# Side-chain replacements in a minibinder against a bacterial SRPBCC family protein

Target, a bacterial SRPBCC family protein: MSDDGQLGTDTVVRFERVLPGPIERVWAYLTTSAHLAGWLGEGTIEPRAGGAVDIGKGHIRGIVTQWKPPRLLAYTWNVFGPDDVESPFPESYVMIELKPHGDDVLLTLTHRPILAGFEGLTRTGWHTLLDMLGALLRGEEPEPRQVLMERNRLRYGVEKLPG

Starting design, a 79-residue minibinder: MKKYTLEEVKELLKEFRAVAKKMDEDDRDDFLFFFEGGLEILIRKIEKSGGSSSVLTEDEQKFLDFQKKFVKKRKKKQQ

The site combined a helical target surface around Phe118, Leu121 and Met149, a strand and loop running from Val79 to Pro90, and the C-terminal tail around Leu161. The starting binder faced it mainly with helix 2, flanked by helices 1 and 3. All structures and binding effects described here were predicted by computation, and none was measured.

Each variant was built on, and compared with, the best design up to that point, called the current lead. All replacements were in the binder.

## 1. Ile43Arg/Arg74His

Ile43 in helix 2 lay against target Leu161, and Arg74 in helix 3 formed a salt bridge with target Asp83. The variant was expected to reduce affinity. Arg43 found no stable partner, while His74 kept a hydrogen bond to Asp83. Losing a hydrophobic contact, a charge pair or both may have been responsible.

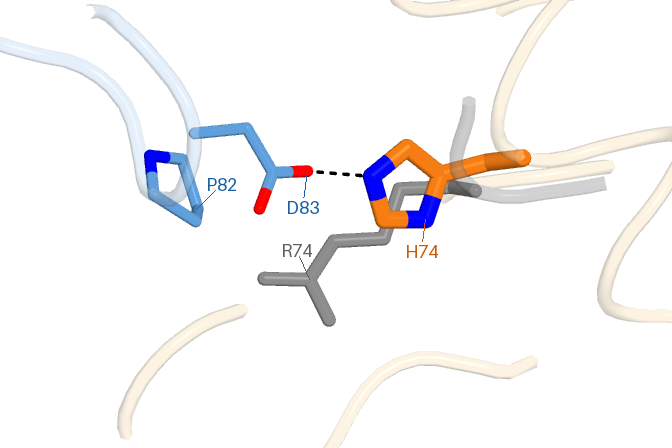
Arg74His near target Pro82 and Asp83, with the old side chain gray, the new one orange and target residues blue. In every panel, a dashed line is a polar contact in that particular model; the text goes by what most predictions agree on, which may be fewer bonds.

## 2. Arg17Lys/Phe33Tyr

Arg17 in helix 1 hydrogen-bonded to the target backbone at Leu161 and Pro162. Phe33 in helix 2 contacted target Leu121, Thr124, Met149 and Arg153. These replacements were predicted to reduce affinity. Lys17 bonded to the target backbone at Gly163 instead, and Tyr33 gained a bond to the Leu121 backbone but lost Arg153. Lysine may bridge neighboring carbonyls less well than arginine's branched tip.

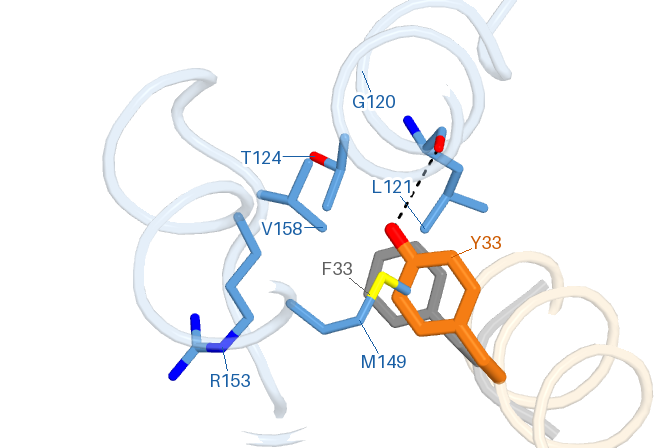
Phe33Tyr with target Leu121, Thr124, Met149 and Arg153.

## 3. Phe31Leu/Glu36Gln

In helix 2, Phe31 covered target His59, Gly81 and Pro82, and Glu36 paired with target Lys160. Affinity was expected to stay about the same. Leu31 retained only Pro82, and Gln36 made no lasting contact, suggesting that the full ring and this salt bridge were dispensable. The starting design remained the lead.

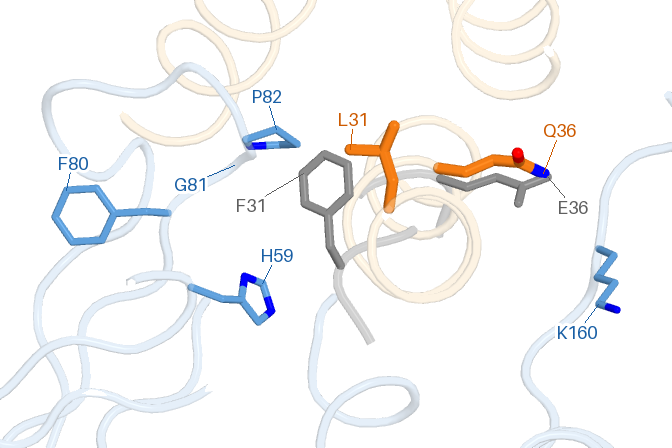
Phe31Leu/Glu36Gln with target His59, Gly81, Pro82 and Lys160.

## 4. Gly37Trp/Phe70Tyr

Gly37 in helix 2 just grazed target Leu121, and Phe70 in helix 3 rested on target Pro82. A large reduction in affinity was predicted. Tyr70 kept its contact, but Trp37 occupied the target patch already used by Phe33. The binder shifted, and its Phe31 left target Gly81 and Pro82, probably because the indole crowded a close-fitting helix.

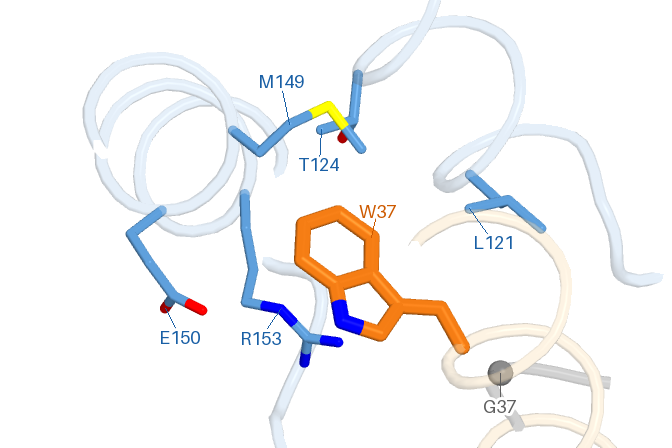
Gly37Trp with target Leu121, Thr124, Met149 and Arg153.

## 5. Asp30Ala/Arg44Lys

Asp30 in helix 2 formed a salt bridge with target Arg145. Further along, Arg44 touched target Leu161 and bonded to the Glu159 backbone. Predicted affinity was essentially unchanged, and neither replacement was kept. Ala30 touched target His59, while Lys44 preserved arginine's contacts and added a salt bridge with Glu159. One charge pair may have offset the other.

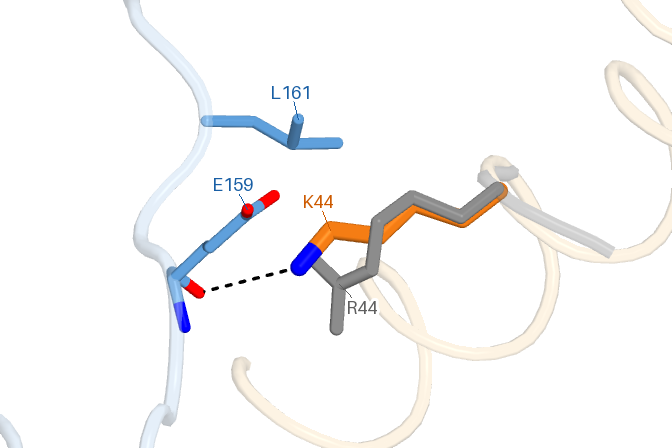
Arg44Lys with target Glu159 and Leu161.

## 6. Phe33Leu/Glu40Leu

Phe33 occupied the patch around target Met149. Glu40, also in helix 2, lay along target Lys160 and Leu161 and hydrogen-bonded to the Leu161 backbone. The pair was expected to reduce affinity sharply. Leu33 lost target Arg153, and Leu40 kept only nonpolar contact with Leu161. Since a leucine side chain cannot hydrogen-bond, the target's tail was probably held less securely.

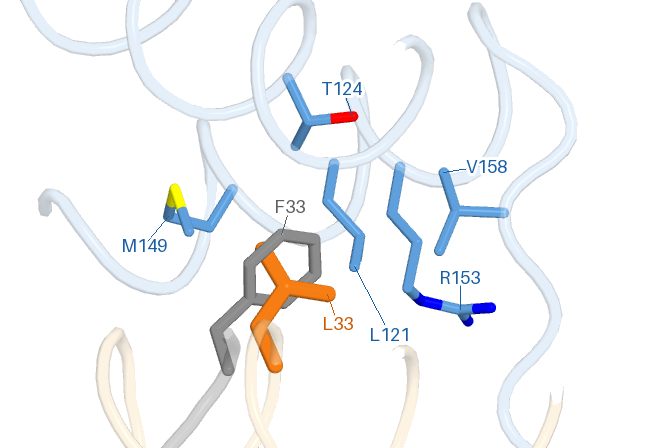
Phe33Leu with target Leu121, Thr124, Met149 and Arg153.

## 7. Phe33Ala/Phe34Trp

Phe33 spanned target Leu121 to Arg153, while its neighbor Phe34 sat among target Phe89, Phe118 and Leu121. Reduced affinity was predicted. Trp34 kept those partners and added target Thr122, but Ala33 made no persistent contact. The larger ring apparently could not make up for the vacated patch.

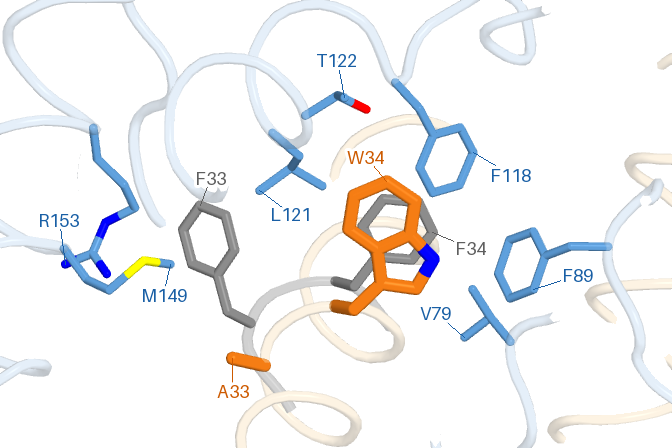
Phe33Ala/Phe34Trp with target Phe89, Phe118, Leu121, Thr122 and Met149.

## 8. Phe33Thr/Glu40Arg

The replacements removed the ring facing target Met149 and the carboxylate bonded to the target's Leu161 backbone. They were expected to reduce affinity greatly. Both new residues touched only Leu161, and binder Arg17, Glu36 and Ile43 also lost interactions with the tail. A positive charge near target Lys160 plausibly compounded the loss of aromatic packing.

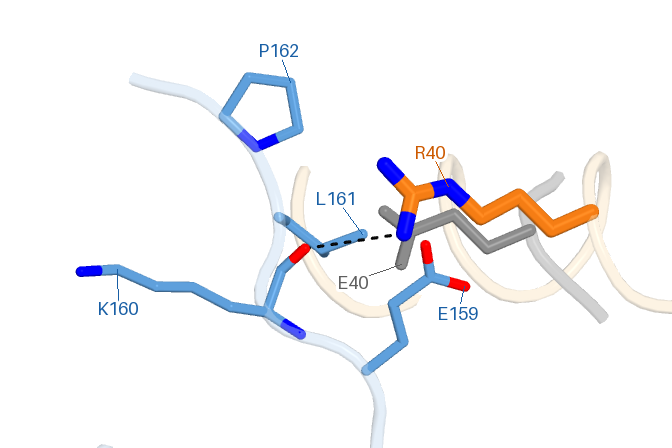
Glu40Arg with target Glu159, Lys160, Leu161 and Pro162.

## 9. Phe31Ala/Glu40Leu

Phe31 lay over target His59, Gly81 and Pro82, and Glu40 held the target's tail. Predicted affinity fell steeply. Ala31 reached only His59, Leu40 lacked the backbone hydrogen bond, and binder Phe35 lost target Pro88 and Phe89. The resemblance to variant 6 implicated Leu40, although each variant also removed an aromatic ring.

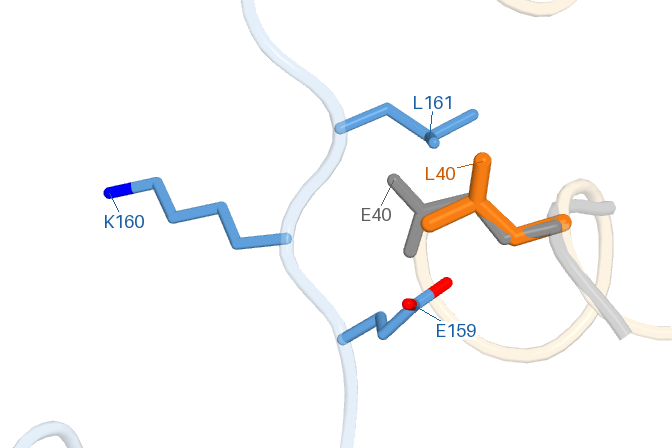
Glu40Leu with target Glu159, Lys160 and Leu161.

## 10. Phe35Gln/Glu40Asp

Phe35 in helix 2 contacted target Val79, Pro88 and Phe89, while Glu40 engaged target Lys160 and Leu161. Little change in affinity was expected, and the lead stood. Gln35 only brushed Phe89, but Asp40 preserved glutamate's contacts, including the backbone hydrogen bond. This suggested that the carboxylate mattered more than side-chain length, and that the ring at 35 was not essential.

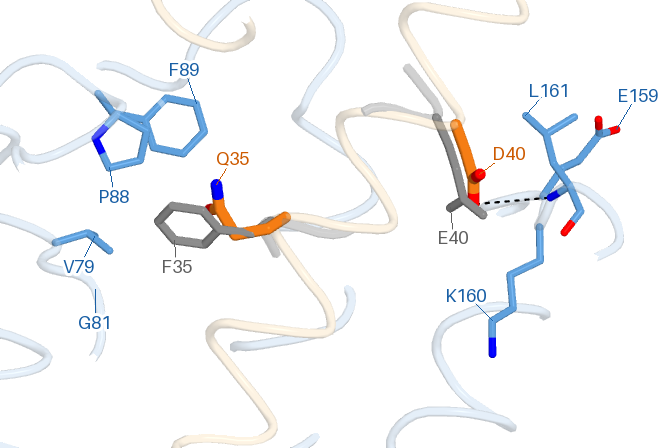
Phe35Gln/Glu40Asp with target Val79, Pro88, Phe89, Lys160 and Leu161.

## 11. Phe31Tyr/Phe66Tyr

Phe31 met target His59, Gly81 and Pro82, and Phe66 in helix 3 lay against target Asp84 and Pro88. The variant was expected to enhance affinity greatly and became the current lead. Tyr31 kept the same partners. Tyr66 added contact with target Glu86 and hydrogen bonds to Asp84 and the Gly81 backbone. A hydroxyl that secures this polar loop without sacrificing ring packing offered a likely explanation, though the two replacements were not separated.

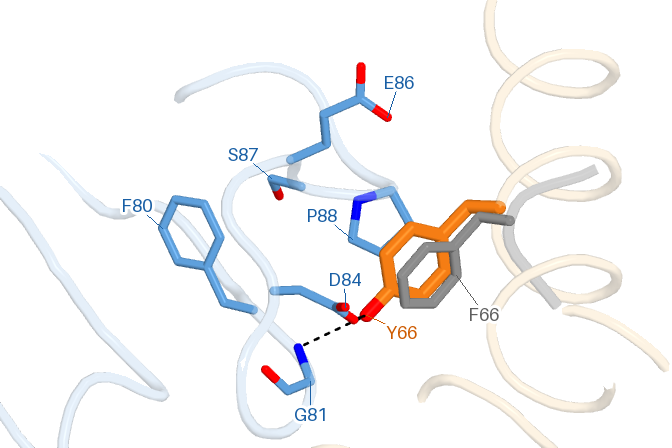
Phe66Tyr with target Gly81, Asp84, Glu86 and Pro88.

## 12. Tyr31Phe/Glu40Lys

Tyr31, beside target His59, Gly81 and Pro82, reverted to phenylalanine, and Glu40, bonded to the target's tail, became lysine. A large drop in affinity relative to the new lead was predicted. Phe31 kept its contacts and added target Phe80, whereas Lys40 scarcely reached the tail. Charge reversal beside target Lys160 seemed the likelier cause, leaving the value of the Tyr31 hydroxyl unresolved.

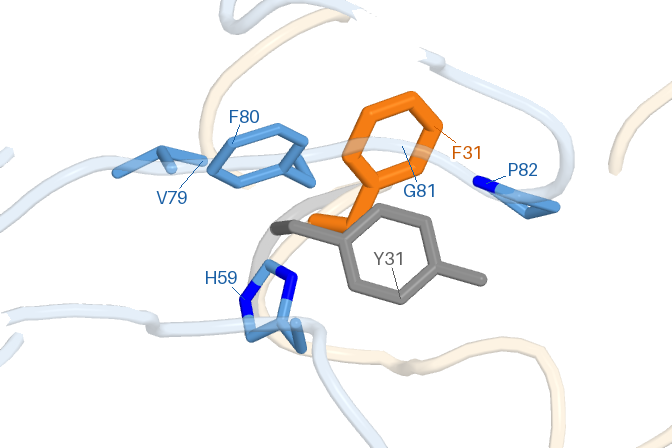
Tyr31Phe with target His59, Phe80, Gly81 and Pro82.

## 13. Asp59Trp/Tyr66Phe

In helix 3, Asp59 touched target Pro90 and Leu115, and Tyr66 bonded to target Gly81 and Asp84. These changes were expected to reduce affinity substantially. Trp59 gained no new partners, and Phe66 stayed against the loop but lost both hydrogen bonds. This supported a role for the hydroxyl, although the bulky tryptophan could also have contributed.

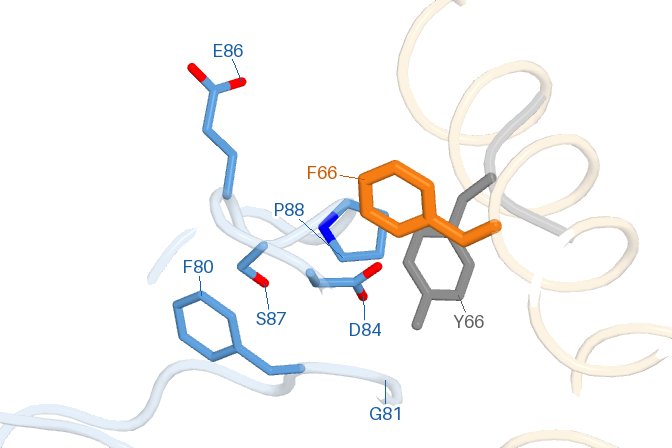
Tyr66Phe with target Gly81, Asp84, Glu86, Ser87 and Pro88.

## 14. Glu36Lys/Gly38Pro

Glu36 paired with target Lys160, and Gly38, midway along helix 2, lightly touched target Phe118 and Leu121. The prediction was for much lower affinity. Lys36 had no regular partner. Pro38 contacted target Phe89, Phe118 and Leu121, but binder Tyr31 lost target His59 and Gly81. Proline lacks the amide hydrogen needed within a helix and may have distorted it, while Lys36 may have repelled Lys160.

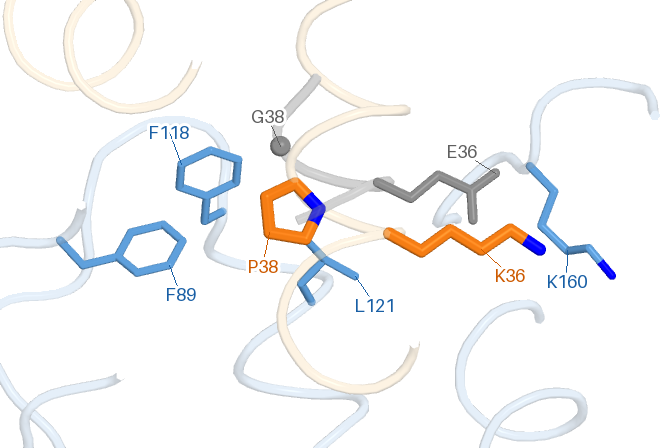
Glu36Lys/Gly38Pro with target Phe89, Phe118, Leu121 and Lys160.

## 15. Phe33Ser/Ile41Gln

Phe33 covered the patch around target Met149, and Ile41 in helix 2 nestled against target Gly117, Phe118 and Leu121. Affinity was expected to decline markedly. Ser33 only skimmed target Arg153, and Gln41 kept Leu121 but traded its other partners for target Val158. Two polar side chains were probably a poor match for this largely hydrophobic surface.

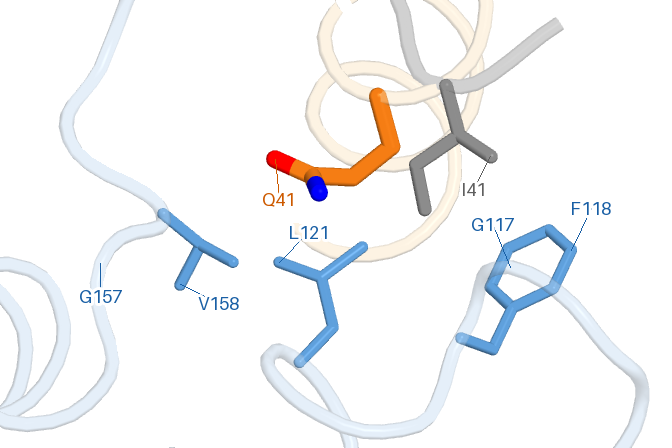
Ile41Gln with target Gly117, Phe118, Leu121 and Val158.

## 16. Leu39Ile/Lys73Arg

Leu39 in helix 2 had no consistent target contact, and Lys73 in helix 3 formed a salt bridge with target Asp84. The pair was expected to enhance affinity and was carried forward as the current lead. Ile39 remained out of contact, and Arg73 kept the bridge. In the binder's loop, Met23 and Asp27 now touched target Pro82, and Asp29 touched target His59. A subtle repositioning may have helped, but the replaced residues' own contacts did not explain the gain.

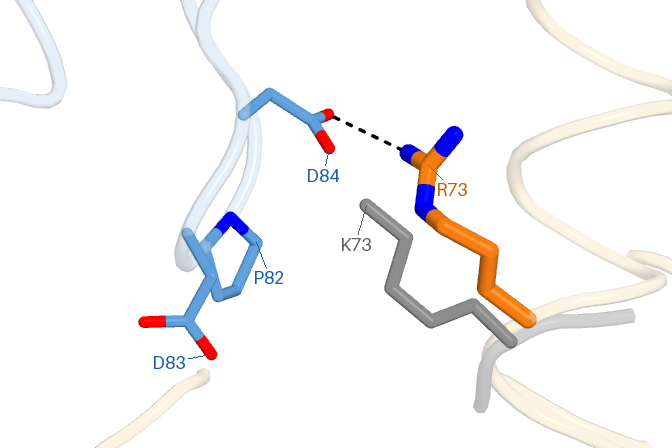
Lys73Arg with target Pro82, Asp83 and Asp84.

## 17. Arg17Gln/Phe33Gln

Arg17 bonded to the backbone of the target's tail, and Phe33 lay across target Leu121, Thr124, Met149 and Arg153. A severe reduction in affinity was predicted. Gln17 disengaged, and Gln33 exchanged its packing for hydrogen bonds to target Gln146 and Arg153. These bonds apparently did not repay the loss of nonpolar contact and of the hold on the tail.

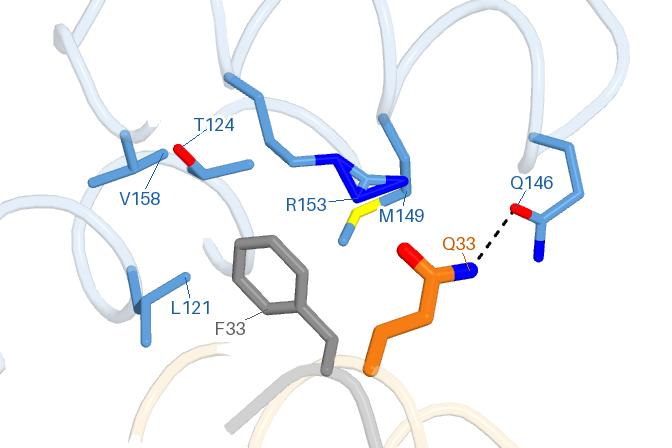
Phe33Gln with target Leu121, Thr124, Gln146, Met149 and Arg153.

## 18. Gly38Ala/Gln67Val

Gly38 made marginal contact with target Phe118 and Leu121, as did Gln67 in helix 3 with target Pro88. The variant was expected to reduce affinity strongly. Ala38 pressed against target Phe89 and Phe118, binder Leu42 lost Phe118, and Val67 had no stable contact. Even a methyl group may have been too large at 38, although valine's low helix propensity was another possible cause.

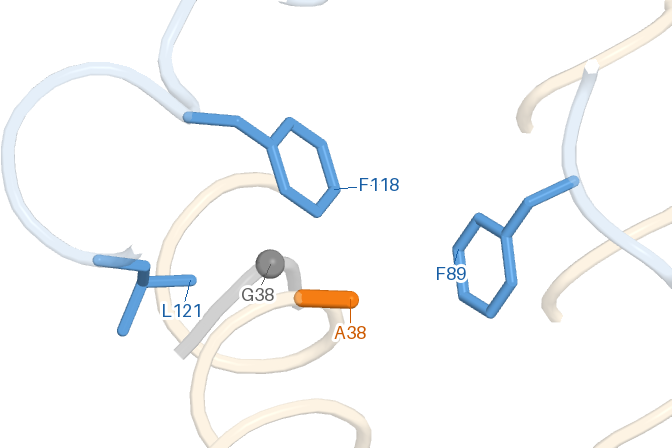
Gly38Ala with target Phe89, Phe118 and Leu121.

## Final design and preferences of the site

Variant 16 was the best design overall, carrying Phe31Tyr/Leu39Ile/Phe66Tyr/Lys73Arg. Its modelled interface was confident, and it was expected to enhance affinity greatly over the starting design.

Final sequence: MKKYTLEEVKELLKEFRAVAKKMDEDDRDDYLFFFEGGIEILIRKIEKSGGSSSVLTEDEQKFLDYQKKFVKRRKKKQQ

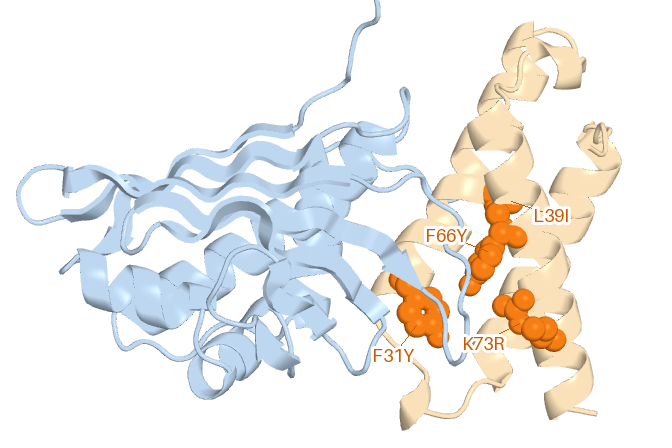
The final complex, with the target pale blue, the binder pale orange and side chains that differ from the start shown as orange spheres.

Because replacements came in pairs, preferences at single positions remained inferences. At the center, the predictions favored hydrophobic binder residues, Phe33, Phe34 and Ile41, around target Leu121. Every variant that replaced Phe33 had lower predicted affinity. Glycines at binder positions 37 and 38 appeared to let helix 2 approach closely.

At the target's tail, the predictions favored a carboxylate, glutamate or aspartate, at binder position 40, supported by Arg17 on the backbone and Ile43 against Leu161. At the target's acidic loop, they favored binder Tyr66, which offered both a ring and a hydrogen-bonding hydroxyl, together with Tyr31 and basic residues such as Arg73. Binder positions 30, 35 and 44 seemed more tolerant, as did a neutral residue at 36.

The predictions argued against small or polar side chains at binder position 33, a polar one at 41, bulk or proline at the two glycines, and above all a nonpolar or positively charged residue at 40.